# Side-chain substitutions in a minibinder against a bacterial VOC domain-containing protein

The target, a bacterial VOC domain-containing protein, presents a site made largely of loops, where charged and polar groups lie among nonpolar ones. A binder must offset the cost of ordering those loops and displacing their water. All structures and effects on binding described here are computed predictions, plausible but not measured.

Target sequence: MNGETNPVVHFEIIGADAPALREFYGALFGWRFDTASPVAPEISDAGQYGFIDPPTAPVASSDDDGGEAGDDTDTPRPTGIPGGVGGGPGRAPHALFYVGVPDVEAALREAERLGGTRVLGPAANPNGMLVVGQFTDPEGTLVGVAGPA

Starting binder, 93 residues: GELTALVEIIATREDGDEVTYILQVEFYRGNRWLKRIYVVAEPKLDENGEIEIELKPMLAGNKFTEEMAELMLKEVEKVARKAYEEHLERLKQ

Predicted starting complex, target first:
């Protein structure tokens, strides 16, 4: 832990037909989604955002003859970055990652000082414990930051 | 099974005496992985020279229980305190 580097902590895919996108990525990559957890309304329409559930130990999809759910005491540690797929009608499709920062407002101001442009935030999730922001870098690429409230 | 937490510092920002840690916390019930969160820890010395650590969790979504919160506070503070003590020792050299 010797670097002064902030980690990527989340990725996000946004589109107009979020249920169809979730179905697409579910079929393609086996992603499962938790749509009960809200995000900031600036990010996605209510009910449209699905957090990608991490994989669990195989509750074998082919366990048609077992019937009884076994006690699965081993669940593998996920190897990837957590993410979400959401959006809503009228939202332009895009994808981005969020970098974890101690202070989202400060990060957005620093991005502006360095030649970027603030696009969104600070925006709080409804539970008030997560704040997000978005900016474009000097080339116009959209990047996110996430931090505590 | 017993709820446990694996805590790891994944980023450190140092600016003289000021240090900020970003920690990854993973919760397990026995061998069953449950959840990953991130916490910002901001240690400092109070007027008596004692270490104080402000913990700022980055929490989104459901499935975060009071039991997880209590464990997170205990385990993250422990890891951040040890790292900060080592930082302070390096500054004495």
């Amino acid at each position: 832990m010797n670097g002064e580097t902030n980690p990527v902590v989340h990725f996000e895919i946004i589109g107009a037909d979020a249920p169809a996108l979730r179905e697409f990525y579910g079929a393609l990559f086996g992603w499962r989604f938790d749509t009960a957890s809200p995000v900031a309304p600036e990010i996605s329409d209510a009910g449209q955002y699905g957090f990608i559930d991490p994989p669990t130990a195989p509750v074998a999809s082919s366990d048609d003859d077992g019937g009884e759910a076994g006690d699965d005491t081993d669940t593998p540690r996920p190897t990837g970055i957590p993410g979400g797929v959401g959006g809503g009608p009228g939202r332009a499709p895009h994808a981005l990652f969020y970098v974890g920062v101690p202070d989202v407002e400060a990060a957005l101001r620093e991005a502006e000082r360095l030649g970027g442009t603030r696009v969104l935030g600070p925006a709080a999730n409804p539970n008030g414990m997560l704040v997000v922001g978005q900016f474009t870098d000097p080339e116009g690429t959209l990047v996110g930051v996430a931090g505590p409230a | 099974g017993e709820l446990t937490a694996l805590v790891e510092i994944i980023a450190t920002r140092e600016d003289g005496d000021e240090v900020t840690y970003i920690l990854q916390v993973e919760f397990y019930r026995g061998n069953r992985w449950l959840k990953r969160i991130y916490v910002v820890a901001e240690p400092k010395l109070d007027e008596n020279g004692e270490i104080e650590i402000e913990l700022k969790p980055m929490l989104a979504g459901n499935k975060f229980t009071e039991e997880m919160a209590e464990l997170m506070l205990k385990e993250v503070e422990k890891v951040a305190r040890k790292a900060y003590e080592e930082h302070l020792e390096r500054l004495k050299q």

Each step modifies the parent sequence, meaning the best binder so far. Substitutions are always in the binder, and target residues are identified as such. The starting binder cannot be placed on the target with confidence.

## 1. Positions 56 and 63

The predicted effect on binding of aspartate in place of Lys56, in strand 4, and valine in place of Lys63, in a loop, is detrimental. The pair makes the binder more negative, but neither version has a reliable pose to show whether that matters.

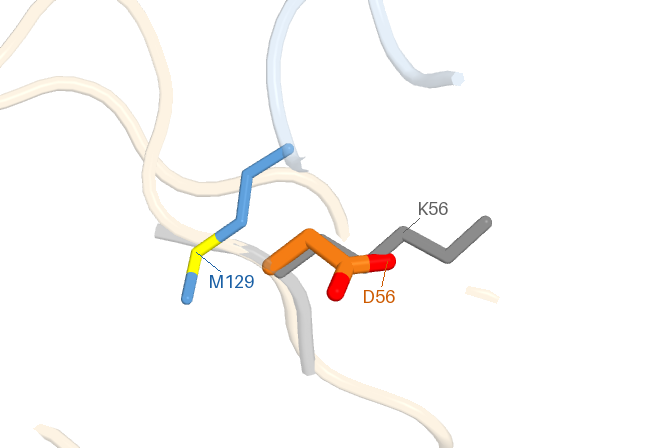
Aspartate in place of Lys56 near target Met129, with the old binder overlaid on the new pose, the old side chain gray, the new one orange and the target blue. Dashes in these pictures mark polar contacts in a single prediction; the text counts only contacts that most of the models share.

## 2. Positions 56 and 58

With valine in place of Lys56 and lysine in place of Met58, the expected effect on affinity is unfavorable. A positive charge moves along strand 4 and displaces a nonpolar side chain. Placement remains uncertain, and neither substitution can be blamed alone.

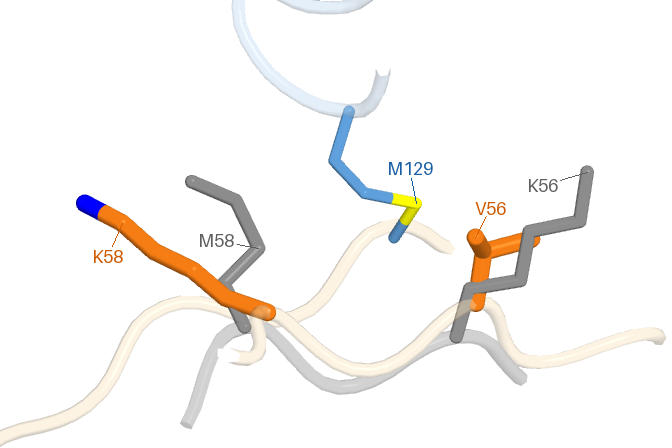
Valine in place of Lys56 and lysine in place of Met58 near target Met129, with the old binder overlaid on the new pose.

## 3. Position 38

Given valine in place of Tyr38, the binder is predicted to bind less strongly. Valine generally suits a strand, but strand 3 gives up an aromatic ring and a hydroxyl. No dependable contacts are available to explain the loss.

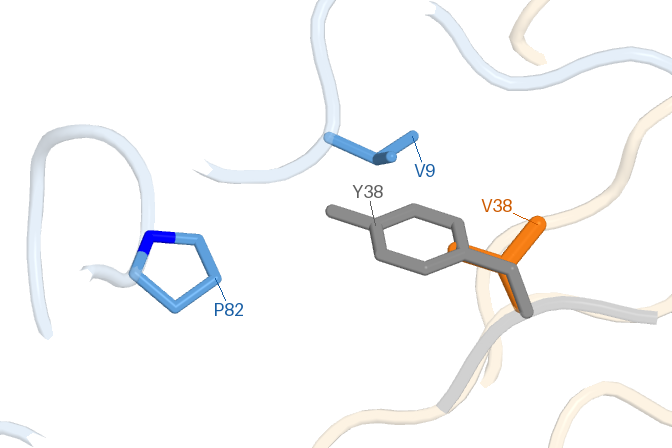
Valine in place of Tyr38, with target Val9 and Pro82.

## 4. Position 62

The variant with threonine in place of Asn62 is modelled as a worse binder than the parent sequence. Branching close to the backbone may constrain this loop differently, although without a settled pose that is conjecture.

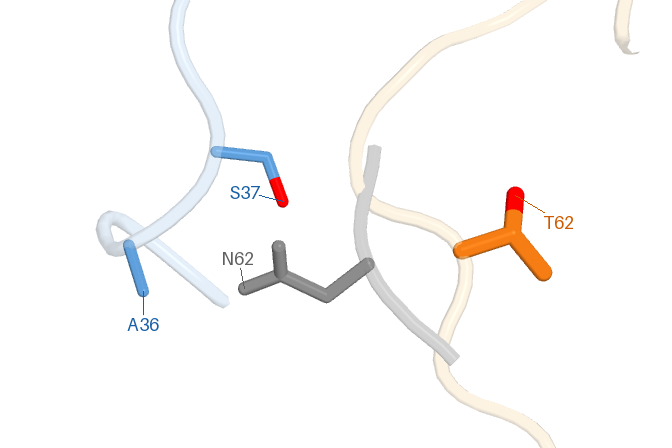
Threonine in place of Asn62, with target Ala36 and Ser37.

## 5. Positions 33 and 62

With isoleucine in place of Trp33 and threonine in place of Asn62, the binder looks weaker than the parent sequence in the prediction. Strand 3 loses a broad aromatic surface, but the contacts are unresolved. Since the threonine is unfavorable alone, the isoleucine's share is unclear.

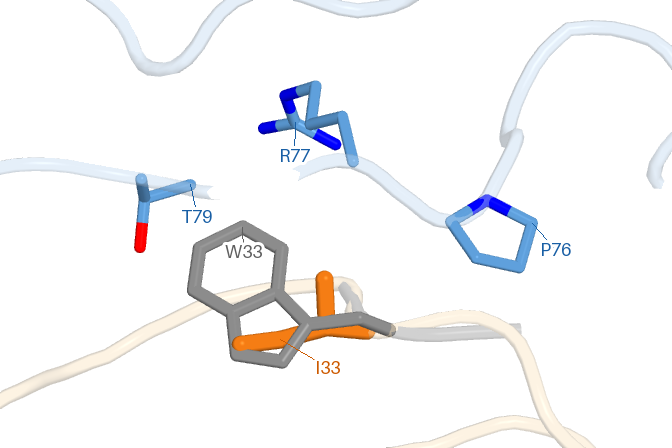
Isoleucine in place of Trp33 near target Pro76, Arg77 and Thr79, with the old binder overlaid on the new pose.

## 6. Positions 11 and 14

The computed effect on binding of isoleucine in place of Ala11 and tyrosine in place of Glu14 is neutral. The added bulk on strand 1 yields no well-defined complex, and the pair is not kept.

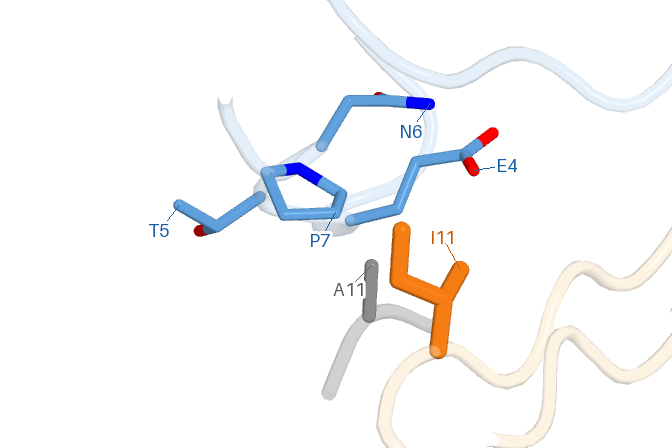
Isoleucine in place of Ala11, with target Glu4, Thr5, Asn6 and Pro7.

## 7. Position 31

From aspartate in place of Asn31, no effect on affinity is expected. This loop residue keeps its shape and gains a negative charge, while the binder's placement stays uncertain. Asparagine is retained.

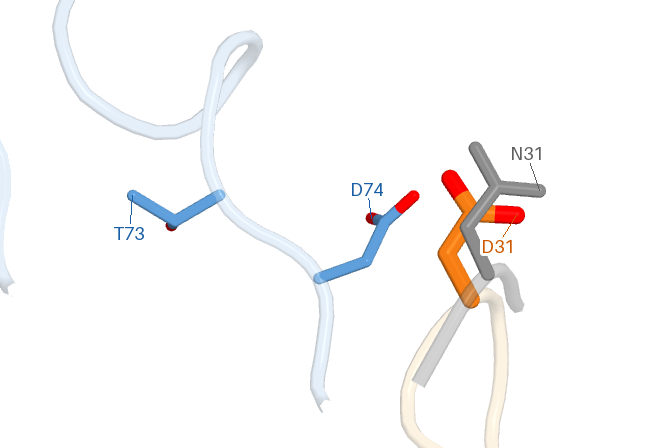
Aspartate in place of Asn31, with target Thr73 and Asp74.

## 8. Position 32

With leucine in place of Arg32, the binder is predicted to bind about as strongly as before. Trading charge for hydrocarbon here in strand 3 does not settle the pose, and the starting binder remains the parent sequence.

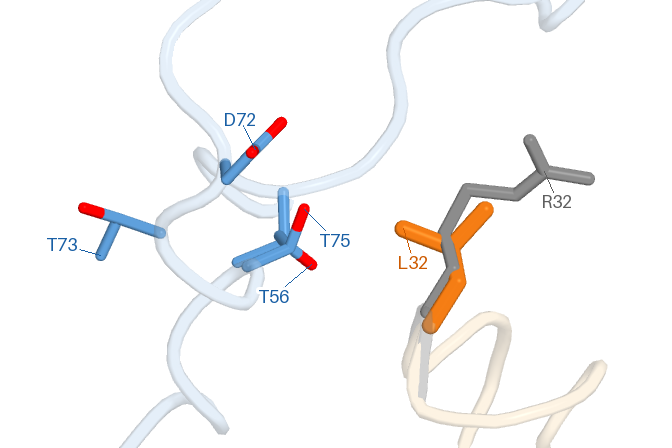
Leucine in place of Arg32, with target Thr56, Asp72, Thr73 and Thr75.

## 9. Positions 8 and 9

The variant with leucine in place of Glu8 and arginine in place of Ile9 is computed to be a worse binder than the parent sequence. Neighboring strand residues face opposite ways, so reversing their polarity could disturb how strand 1 packs. There are no reliable contacts to test this idea.

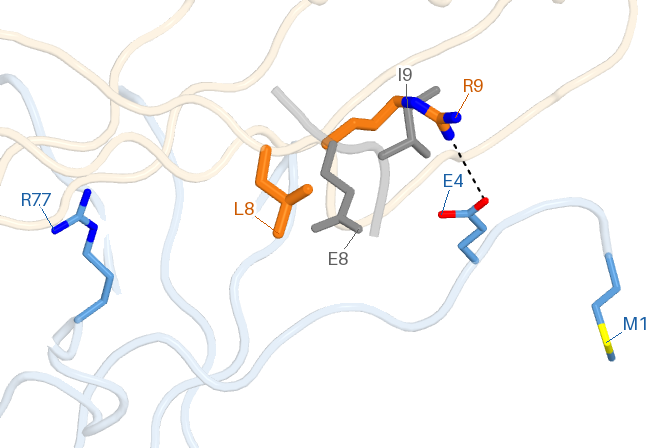
Leucine in place of Glu8 and arginine in place of Ile9, with target Met1, Glu4 and Arg77.

## 10. Position 13

With methionine in place of Arg13, the variant looks like a far better binder in the prediction. The complex now has a defined pose, in which this strand 1 residue rests against target Glu4 and Pro102. A flexible, uncharged side chain plausibly covers the proline ring and the glutamate's methylene groups without the cost of desolvating arginine. This variant becomes the parent sequence.

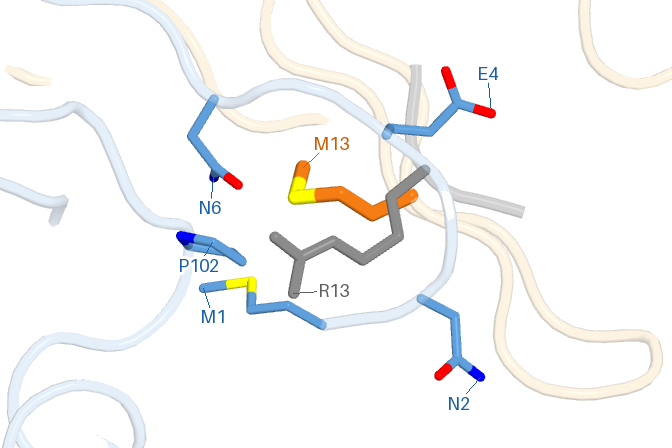
Methionine in place of Arg13, with target Met1, Asn2, Glu4, Asn6 and Pro102.

## 11. Positions 6 and 59

The predicted effect on binding of glutamate in place of Leu6 and valine in place of Leu59 is strongly favorable. Position 6, in strand 1, has no persistent target contact before or after. At loop position 59, valine preserves leucine's packing and backbone-to-backbone hydrogen bond with target Met129, and its backbone gains a hydrogen bond to target Asn127.

Nearby, binder Asn62 now meets target Ser37, and binder Phe64 meets target Met129. The shorter side chain may let the loop seat more closely, although the two substitutions are not tested separately. Both are carried forward.

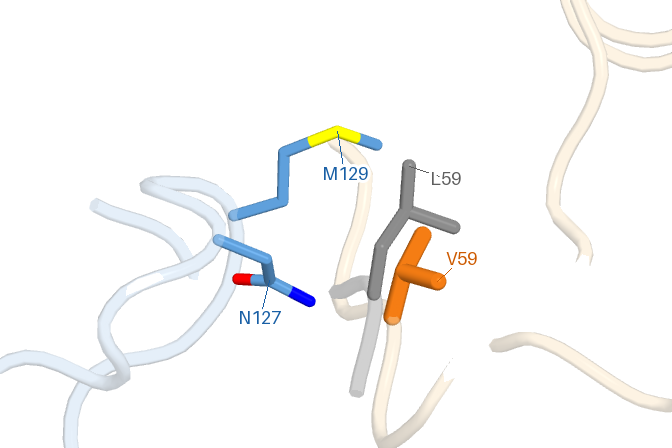
Valine in place of Leu59, with target Asn127 and Met129.

## 12. Positions 12 and 36

For tyrosine in place of Thr12 and tryptophan in place of Arg36, the expected effect on affinity is detrimental. In strand 1, threonine only grazes target Glu4, whereas tyrosine pairs with it backbone to backbone and lies against target Gly3. In strand 3, arginine hydrogen-bonds to the backbone of target Pro78 and Gly80, despite the nearby positive charge of target Arg77. Tryptophan instead contacts target Arg77, Pro78, Ile81 and Pro82, and binder Gln24 gains a hydrogen bond to target Arg77.

The lost arginine hydrogen bonds may be worth more than these additions, but the tyrosine could also be responsible.

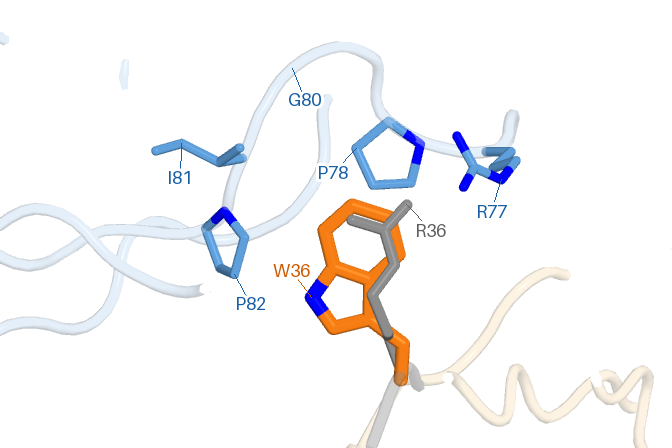
Tryptophan in place of Arg36, with target Arg77, Pro78, Gly80, Ile81 and Pro82.

## 13. Position 22

Given tyrosine in place of Ile22, the binder is predicted to bind less strongly. From strand 2, isoleucine lightly brushes target Asn6, Pro7, Gly100 and Val101, while tyrosine presses against target Pro7, Val9, Gly100 and Val101. Fuller contact does not explain a loss. The ring may crowd the interface or bury its hydroxyl without a partner.

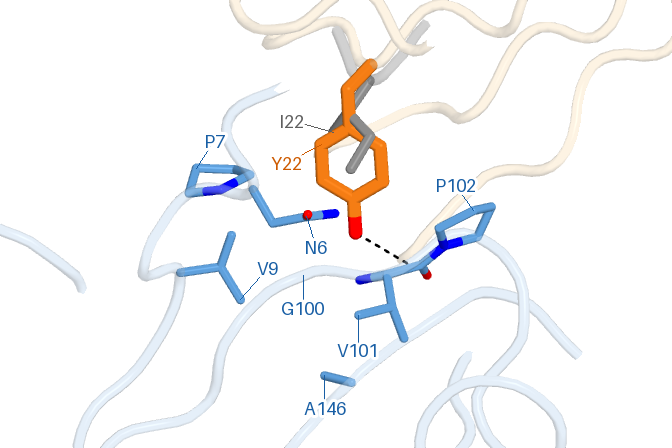
Tyrosine in place of Ile22, with target residues including Pro7, Val9, Gly100 and Val101.

## 14. Positions 13 and 57

The variant with lysine in place of Met13 and leucine in place of Pro57 is modelled as a far worse binder than the parent sequence. Lysine fails to keep methionine's contacts with target Glu4 and Pro102. In strand 4, proline's packing against target Met129 gives way to glancing contacts with target Met129, Pro148 and Ala149, and binder Met58 loses target Leu130.

Together with step 10, this suggests that a positive charge suits position 13 poorly, though removing the proline may contribute.

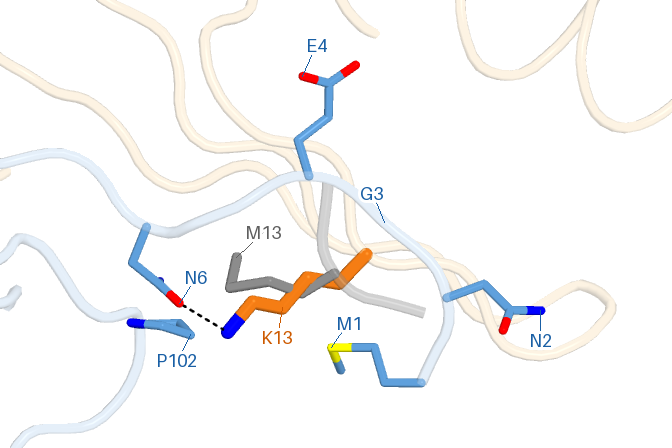
Lysine in place of Met13, with target residues including Glu4, Asn6 and Pro102.

## 15. Positions 10 and 60

With leucine in place of Ile10 and phenylalanine in place of Ala60, the variant looks like a better binder in the prediction. Position 10, in strand 1, lies against target Pro7 either way. At loop position 60, alanine reaches only target Phe51, while phenylalanine spans target Val9, His10, Phe51 and Leu130.

Binder Pro57 loses contact with target Met129, as does binder Met58 with target Leu130. Covering this largely nonpolar patch with a ring probably outweighs those losses, though the leucine's contribution is not isolated. Both substitutions are kept.

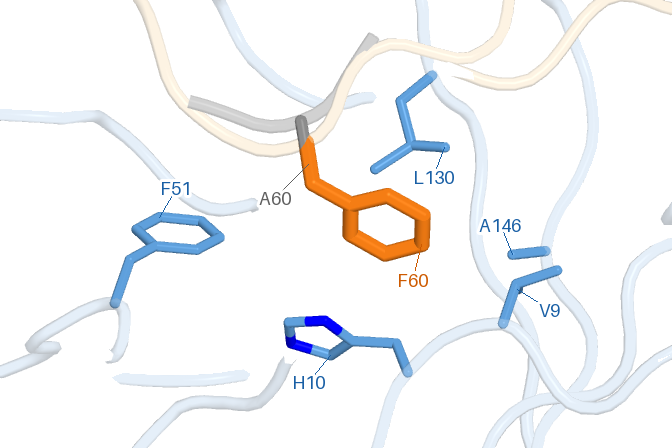
Phenylalanine in place of Ala60, with target Val9, His10, Phe51, Leu130 and Ala146.

## 16. Position 33

The computed effect on binding of tyrosine in place of Trp33 is neutral. The smaller ring still meets target Pro54 and Pro78, but packing against target Arg77 and a backbone hydrogen bond with target Thr75 disappear. The salt bridge to target Arg77 passes from binder Glu26 to binder Glu6, and Glu26 now rests against target Pro78 instead.

Binder Ala11 gains a backbone hydrogen bond with target Gly3, and binder Arg36 is no longer close to target Arg77. These changes appear to cancel, and tryptophan stays.

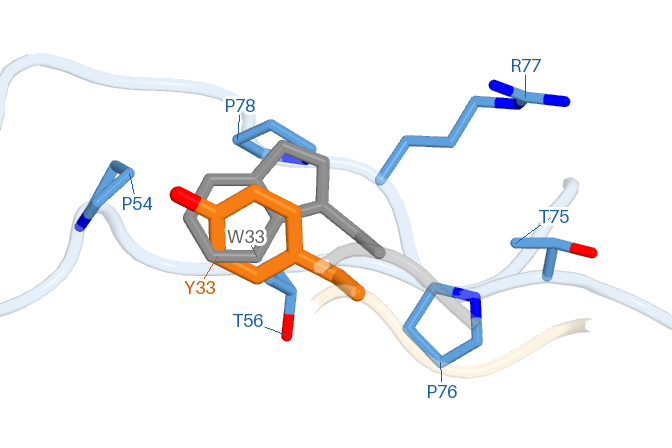
Tyrosine in place of Trp33, with target residues including Pro54, Thr75, Arg77 and Pro78.

## What the predictions favor

The best design comes from step 15 and differs from the start by carrying Glu6, Leu10, Met13, Val59 and Phe60. Its interface is modelled with confidence, and it is predicted to bind far better than the starting binder.

Final sequence: GELTAEVEILATMEDGDEVTYILQVEFYRGNRWLKRIYVVAEPKLDENGEIEIELKPMVFGNKFTEEMAELMLKEVEKVARKAYEEHLERLKQ

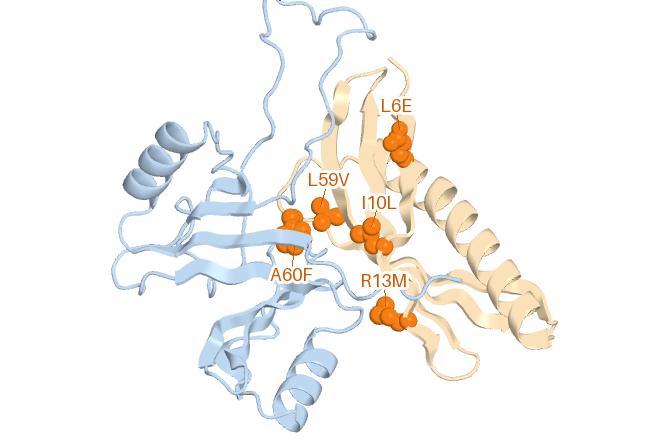
The final complex, with the target pale blue, the binder pale orange and the side chains that differ from the start as orange spheres.

The predictions favor nonpolar side chains in two regions. In the first, binder Met13, the best-supported single substitution, covers target Pro102, while aliphatic residues at binder positions 10 and 22 meet target Pro7. In the second, a compact residue at binder position 59 accompanies backbone hydrogen bonds to target Asn127 and Met129, and an aromatic ring at position 60 covers the patch around target Phe51.

Along the target loop around Pro78, the preferred design offers an aromatic residue at binder position 33, where tryptophan and tyrosine serve about equally, and a hydrogen-bonding arginine at position 36. It also keeps binder Tyr38 against target Val9 and binder Asn62 against target Ser37.

The predictions disfavor a positive charge at binder position 13 and tyrosine at 22. Evidence against valine at 38 and threonine at 62 comes from uncertain poses, and evidence against tryptophan at 36 or replacing Lys56 or Pro57 comes only from paired substitutions. Added bulk appears useful only where the target has room for it and no valuable hydrogen bond is sacrificed.